Q: What is the starting design, and how does it sit on its target?

A: It is a nanobody against a DUF1311 domain-containing protein from Duganella. Every structure and binding effect here is computed, and none is measured.

Target: MLAGLCAMQLGLAVAAESPALTDADRSAVKLGIRRDFLTAVSGACGRKFPEHASTYDSAVQAWRKTNEVRLKQADVLMVSRTSSDDARVMGPLLEEEKRTLQDWQTNKLGISQQKAPSMADCDKLYASLATLP

Starting nanobody: QVKLEESGGGSVQAGGSLRLSCAASGHISSLAVMGWFRQVPGKEREGVARISVRFGVLWYADSVRDRFTISQDNAKNTVYLQMNSLKLEDTAIYYCTLDPNLDFSVNEELIVWGQGTQVTVSS

Folding the sequences together gives this model.
Amino acid sequence: MLAGLCAMQLGLAVAAESPALTDADRSAVKLGIRRDFLTAVSGACGRKFPEHASTYDSAVQAWRKTNEVRLKQADVLMVSRTSSDDARVMGPLLEEEKRTLQDWQTNKLGISQQKAPSMADCDKLYASLATLP
Amino acid sequence: QVKLEESGGGSVQAGGSLRLSCAASGHISSLAVMGWFRQVPGKEREGVARISVRFGVLWYADSVRDRFTISQDNAKNTVYLQMNSLKLEDTAIYYCTLDPNLDFSVNEELIVWGQGTQVTVSS
């Protein structure tokens, strides 16, 4: 191990890239991305359909409370892991979560991303947060 | 309401360099992608370079790869486009864009566009 540490320290100089994320870290980062998506879409839907804006916001707030502990974990990771090499490690997680959200919207909710969202689309999305995979 | 403030641009001889800047004001989601499109009058807009604001993931059009570099200043919500080895065909109006990157609605209607900056490359 100590001889491996010296070789590993030379390998660490070569691998001075960001350390791998644990499965728990990856899950937390993707949850943070999900929060950002739900929050931004709630704003967009609420601006377009003001009479329902408080319903969308309340759904987001309830979802955030349910996930509060893991979201704090996500925040710590996302604040501390900001190097270009962190971006290379985390970039795939962004793409994975976006695909998950796109599949959920299309395949589970029947919401098309090829046209402007209707009020029914916004309502269904925020009534369906429990079905997020 | 997000606003984009563009600067840079102008005229340069072929082989020269220019640097464009774009500062976003207002709240910027961690999902946001900022970047540059360009348009030659009479032609469709084309993407030039984009960067994920939070995650630093980069994309370049093939025509500018290795000559243009997009970068960001995380603290200022500002992106830069360093344009080196400029060619006559790089002459266009360059628009800074901010894409909220939501994958929820028709994307072009959600994109915030700058006013555009003329870049002219002469021989």

Numbering runs sequentially along each chain, not by an antibody scheme. The nanobody's CDR1 lies against a target helix at Asp36 and Phe37, and its CDR2 meets a greasy patch around target Met78, Met90 and Leu94. CDR3 reaches from the target's Val41 and Lys98 to its loop bearing Pro117.

Q: The first candidate changes the binder's Ser29 to His, in CDR1, where serine only grazes target Asp36. How does that look for binding?

A: Promising: predicted binding improves, and this becomes the running best. Histidine rests against Asp36, probably because its polar ring spans a gap that serine leaves open. Binder Leu31 also gains contact with target Leu94, while binder Asp103 loses a backbone hydrogen bond to target Gln105.

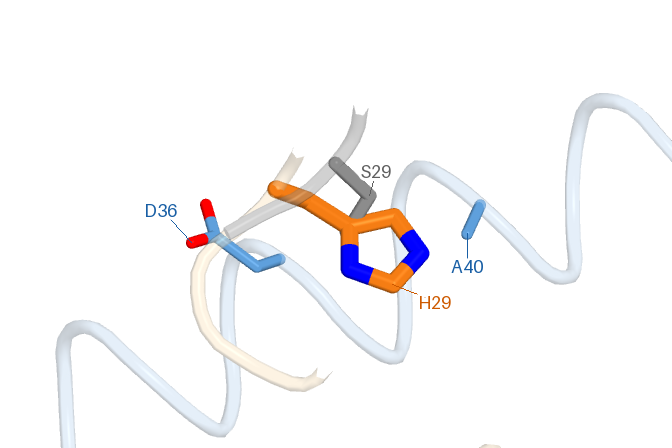
Ser29 to His near target Asp36 and Ala40, with the old side chain gray, the new one orange and target residues blue. Here and below, any dashes link polar atoms that lie close in one sampled model; only those that persist from model to model count as bonds in the text.

Q: CDR3's Glu109 has no steady contact with the target. Would Glu109 to Phe be a step backward?

A: Yes, predicted binding worsens, so His29 alone carries forward. The ring settles against target Ala44, Cys45, Lys48 and Pro117, but binder Leu31 loses target Asp36, and binder Phe55 loses target Ile33 and Met78. Here those losses may outweigh the gain.

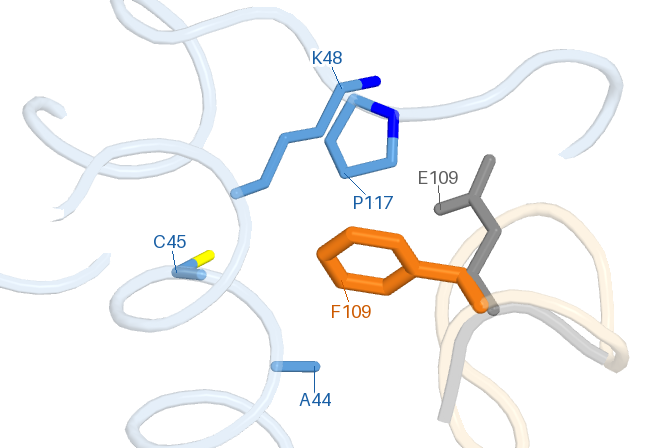
Glu109 to Phe near target Ala44, Cys45, Lys48 and Pro117, with the old binder laid onto the new pose.

Q: Take Leu31 to Ile, Phe55 to Glu and Ser105 to Phe together. Leu31 touches target Ile33, Asp36, Phe37, Leu94 and Lys98, Phe55 sits in the greasy patch, and Ser105 meets target Pro117. Is this candidate predicted to bind less well than the running best?

A: Yes, much weaker binding is predicted, and the binder cannot be placed reliably. Putting a charge among methionines and leucine is a plausible cause, but the three replacements cannot be separated.

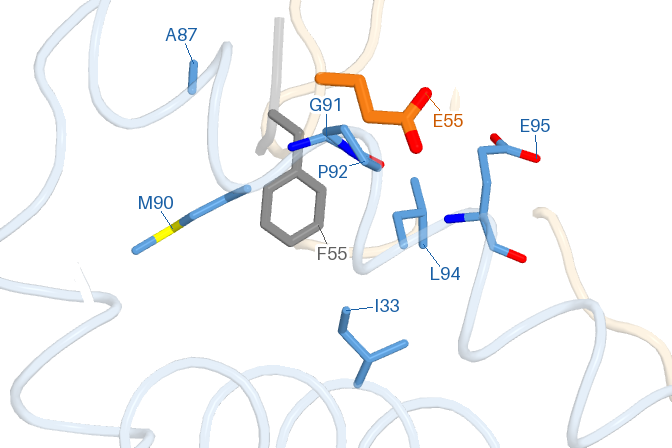
Phe55 to Glu, laid onto the earlier pose, near target Ile33, Met90 and Leu94.

Q: What is the verdict on His29 to Lys, Asn101 to Tyr and Val106 to Ala: help, hindrance or neither? The old residues respectively touch target Asp36, hydrogen-bond to target Lys98 and lean on target Lys115.

A: A large predicted hindrance, with no dependable pose. Tyrosine may not reproduce asparagine's hydrogen bond, and alanine offers less surface than valine, though neither is tested alone.

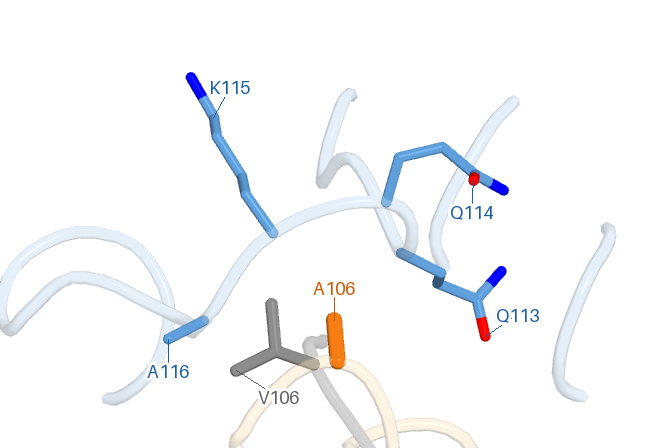
Val106 to Ala near target Gln113, Gln114, Lys115 and Ala116.

Q: Within CDR3, Asn101 bonds to target Lys98, Phe104 rests on target Val41, Cys45 and Pro117, and Ser105 touches that proline too. Predict the effect of Asn101 to Ser, Phe104 to Leu and Ser105 to Lys on complex formation.

A: It is predicted to be strongly disfavoured, and the arrangement is uncertain. Leucine stays hydrophobic but lacks a broad, flat ring, which may matter, as may either accompanying replacement.

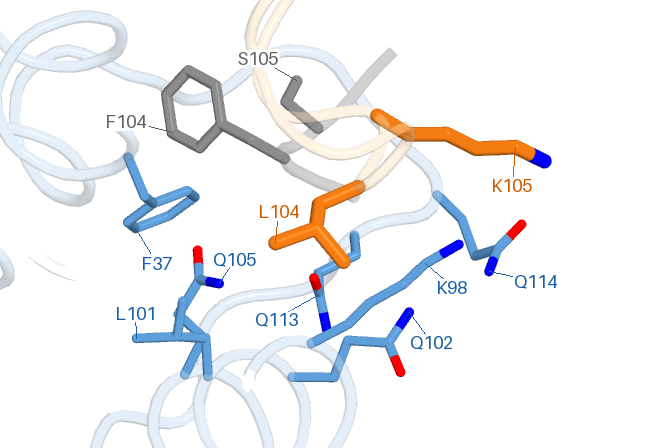
Phe104 to Leu and Ser105 to Lys near target Phe37, Lys98, Gln105 and Gln113.

Q: How does Leu102 to Ile look? This CDR3 leucine lies on target Phe37 and Ala40.

A: Poor; predicted binding deteriorates. Isoleucine keeps Phe37 but loses Ala40, although binder Asp103 recovers its backbone bond to target Gln105. Branching closer to the backbone probably fits this helix face less well.

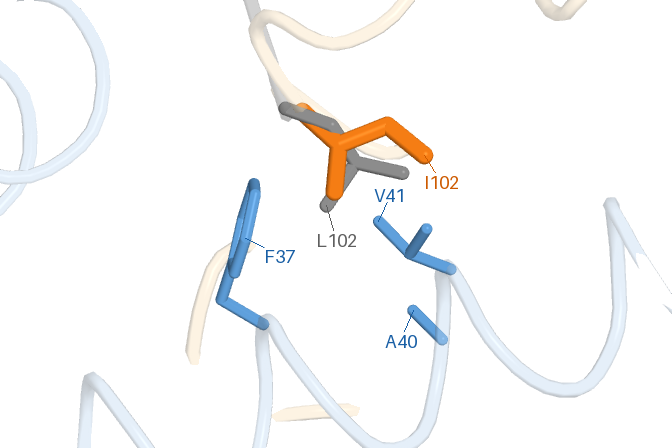
Leu102 to Ile near target Phe37, Ala40 and Val41.

Q: Would Phe104 to Ser, replacing the ring against target Val41, Cys45 and Pro117, be a step backward?

A: Yes, a large one in the predictions, leaving no trustworthy pose. A small polar side chain probably leaves the hydrophobic space between the target's helix and loop unfilled.

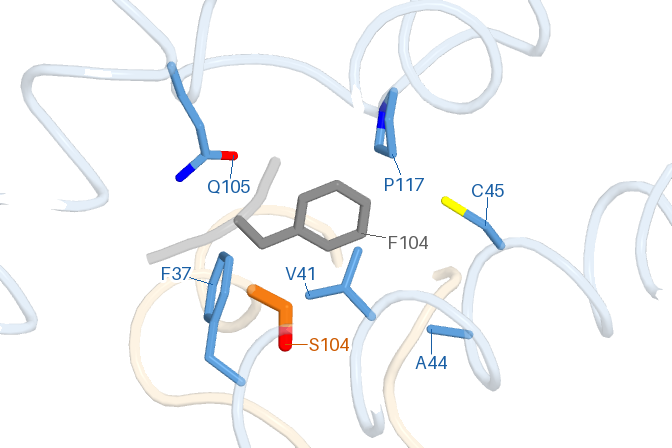
Phe104 to Ser near target Phe37, Val41, Cys45 and Pro117.

Q: CDR2's Phe55 nestles among target Val29, Ile33, Met78, Met90 and Leu94. Would Phe55 to Tyr be expected to bind less well than the running best?

A: Yes, far weaker binding is expected, with no clear placement. Tyrosine adds only a hydroxyl, which suggests that this patch lacks room or a partner for a polar group.

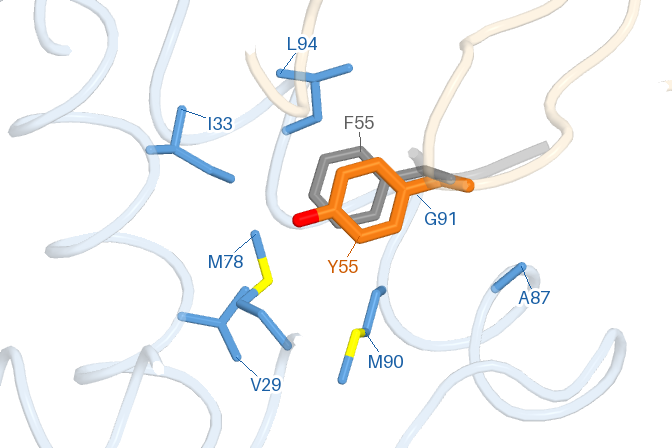
Phe55 to Tyr, laid onto the earlier pose, near target Val29, Ile33, Met78, Met90 and Leu94.

Q: What is the verdict on Ser52 to Thr, Leu102 to Glu and Val106 to Gly? Ser52, in CDR2, brushes target Leu94, Leu102 covers target Phe37 and Ala40, and Val106 meets target Lys115.

A: A major predicted hindrance, with the docking unresolved. Glutamate brings charge to a nonpolar contact and glycine removes a side chain, so either could contribute, as could the threonine.

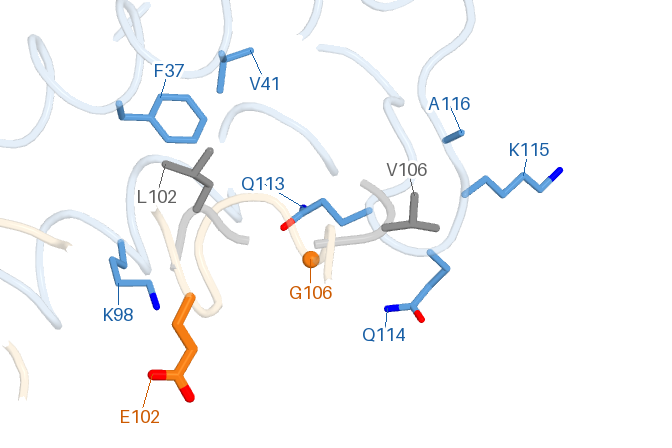
Val106 to Gly and Leu102 to Glu, laid onto the earlier pose, near target Phe37, Val41 and Lys115.

Q: Predict how Ser105 to Asp, at the contact with target Pro117, affects complex formation.

A: The complex is predicted to be strongly disfavoured and has no settled geometry. The one old contact does little to explain so large an effect. Perhaps the target loop leaves room only for something small and neutral.

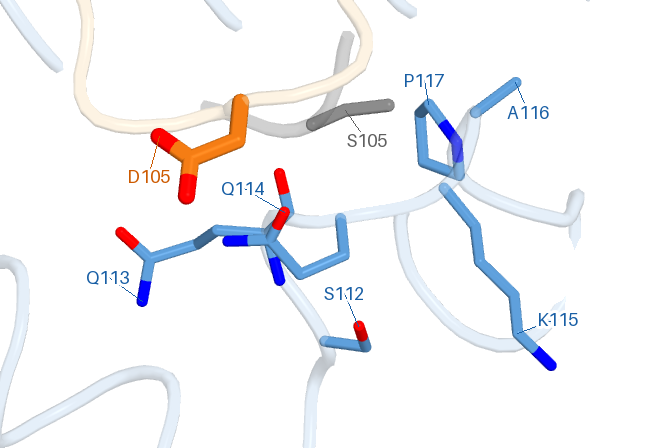
Ser105 to Asp, laid onto the earlier pose, near target Gln113, Lys115 and Pro117.

Q: How do His29 to Met, Arg54 to Tyr and Asn101 to Asp look? His29 touches target Asp36, CDR2's Arg54 lies along target Met78 and hydrogen-bonds to its backbone, and Asn101 bonds to target Lys98.

A: Very poor; predicted binding falls sharply and no pose is convincing. Aspartate could in principle pair with the lysine, but any benefit may be swamped by disturbing the other two contacts.

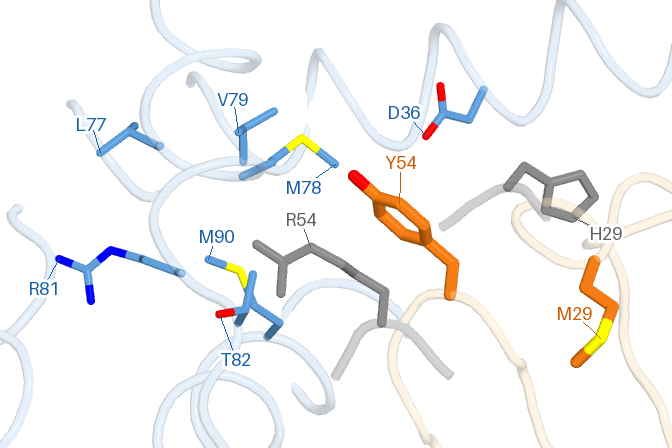
Arg54 to Tyr and His29 to Met near target Asp36, Met78 and Arg81.

Q: Would Ser30 to Gly, Phe104 to Glu and Ser105 to Glu be a step backward? CDR1's Ser30 hydrogen-bonds to target Asp36 through both side chain and backbone, Phe104 contacts target Val41, Cys45 and Pro117, and Ser105 shares the proline.

A: Yes, modelled binding is far worse, and the binder's position is in doubt. Two adjacent negative charges seem ill suited to a nonpolar surface, though glycine's share is unknown.

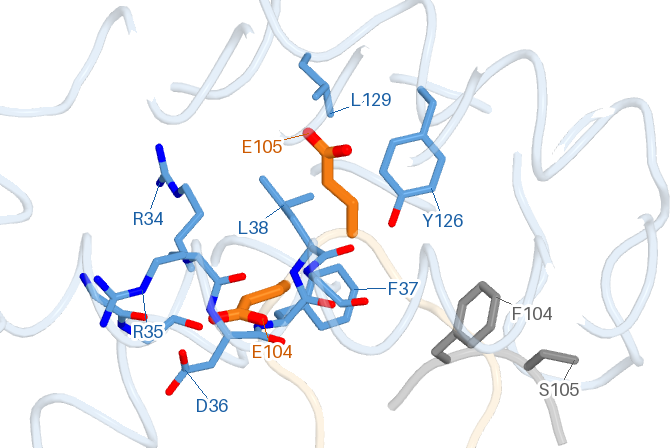
Phe104 to Glu and Ser105 to Glu, laid onto the earlier pose, with target Ile33, Asp36 and Phe37.

Q: CDR1's Leu31 sits among target Ile33, Asp36, Phe37, Leu94 and Lys98. Is the Leu31 to Trp candidate predicted to bind less well than the running best?

A: Yes, much weaker binding is predicted, without a reliable complex. Tryptophan is probably too bulky for a position already so surrounded.

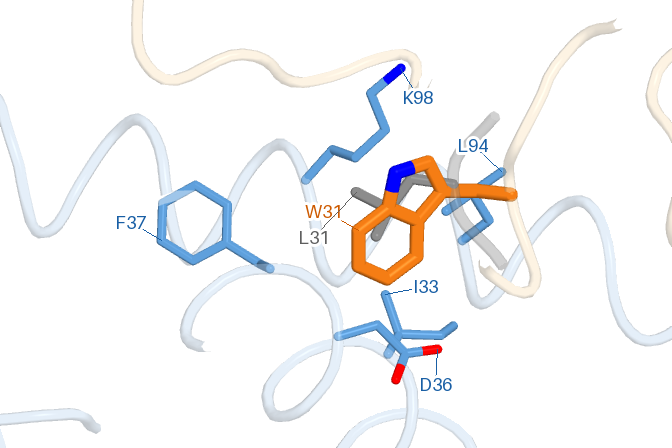
Leu31 to Trp near target Ile33, Asp36, Phe37, Leu94 and Lys98.

Q: Do Ser30 to Leu, Asp103 to Asn and Ser105 to Tyr help, hinder or neither? Ser30 bonds to target Asp36, CDR3's Asp103 forms a salt bridge with target Lys98, and Ser105 touches target Pro117.

A: They are predicted to hinder greatly, and no firm pose emerges. Asparagine cannot form a salt bridge and tyrosine may crowd the target loop, but no single cause can be assigned.

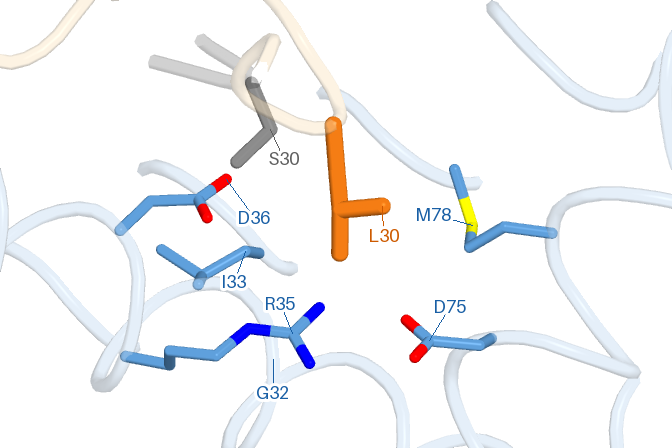
Ser30 to Leu near target Gly32, Ile33, Asp36 and Met78.

Q: Predict the effect on complex formation of Asp103 to Ser alone, at that salt bridge with target Lys98.

A: It is predicted to be disfavoured. Serine touches target Gln102 and makes a backbone hydrogen bond to target Gln105, which apparently cannot make up for the charge pair. CDR1 also loses contacts with target Asp36 and Ile33.

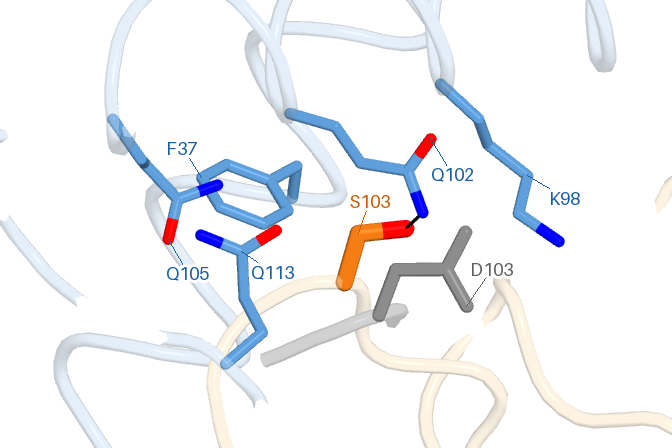
Asp103 to Ser near target Lys98, Gln102 and Gln105.

Q: How do Ser30 to Ile, Arg54 to Lys and Glu109 to Phe look together? Ser30 bonds to target Asp36, Arg54 bonds to the backbone of target Met78, and Glu109 has no lasting partner.

A: Promising: predicted binding improves, and all three carry forward into the new running best. Ile30 keeps the backbone bond to Asp36 and adds contact with target Gly32 and Met78. Lys54 preserves arginine's interactions, and Phe109 again covers target Ala44, Cys45, Lys48 and Pro117.

The pose shifts. Binder His27 now bonds to target Asp36, binder Phe55 trades target Ile33 for Arg81 and Thr82, and binder Leu31 leaves target Asp36 and Phe37. Since Phe109 alone fares worse, its packing may pay off only in this arrangement, but no single replacement can take the credit.

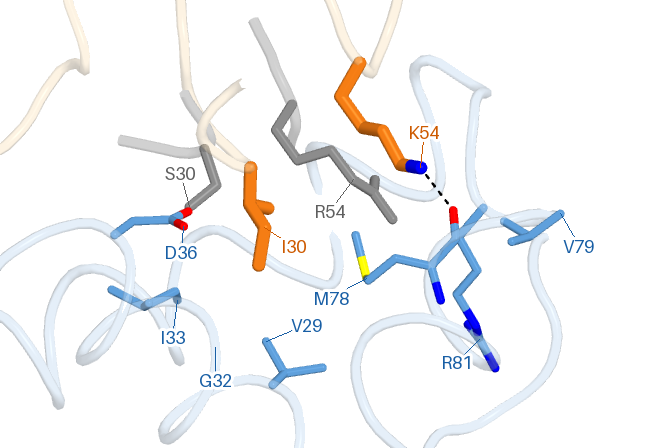
Ser30 to Ile and Arg54 to Lys near target Gly32, Asp36 and Met78.

Q: Binder Phe104 now touches target Phe37, Val41, Gln105, Pro117 and Leu125. Would Phe104 to Ile be a step backward?

A: Yes, predicted binding is far worse, and the placement becomes unreliable. With serine also faring badly, this suggests that the site needs the ring's size and shape, beyond mere hydrophobicity.

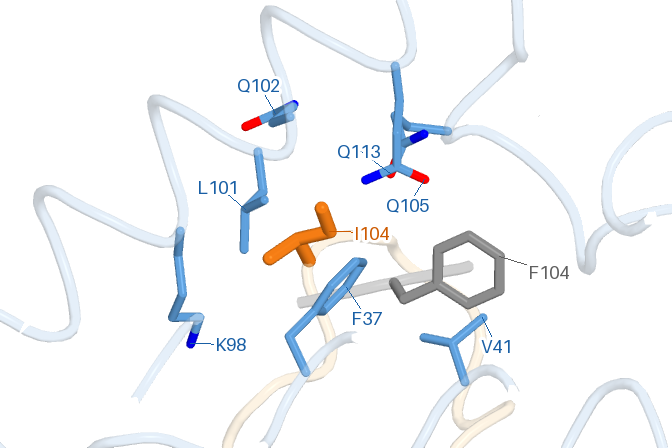
Phe104 to Ile near target Phe37, Val41 and Gln105.

Q: Which design comes out best overall?

A: The one combining Ser29 to His, Ser30 to Ile, Arg54 to Lys and Glu109 to Phe. It is predicted to bind far better than the start, though its modelled interface is only moderately certain.

Final nanobody: QVKLEESGGGSVQAGGSLRLSCAASGHIHILAVMGWFRQVPGKEREGVARISVKFGVLWYADSVRDRFTISQDNAKNTVYLQMNSLKLEDTAIYYCTLDPNLDFSVNEFLIVWGQGTQVTVSS

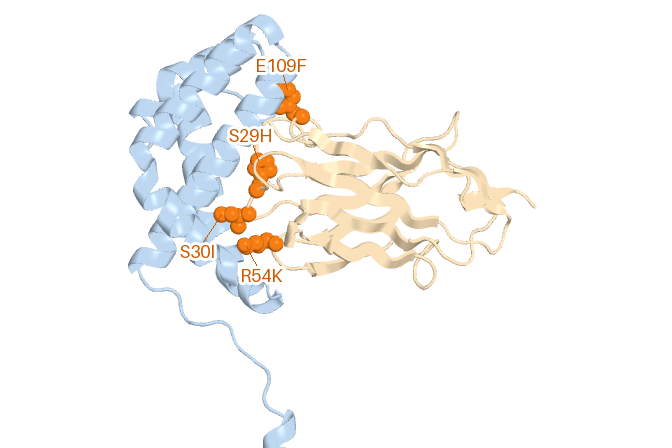
The whole final complex, with the target pale blue, the binder pale orange and side chains differing from the start as orange spheres.

Q: What does this target want from a binder?

A: The predictions favor two phenylalanine anchors: binder Phe55 by target Met78 and Met90, and binder Phe104 between target Val41 and Pro117. Around them they favor leucines at binder positions 31 and 102, histidine at 29 against target Asp36, an acid at 103 for target Lys98, and small, neutral serine at 105. Ile30, Lys54 and Phe109 are supported only as a set.

They argue against polar groups at either anchor, losing the ring at 104, extra bulk at 31, earlier branching at 102 and negative charge at 105. Even a close chemical relative can lower predicted binding here, and a new contact needs weighing against those it displaces.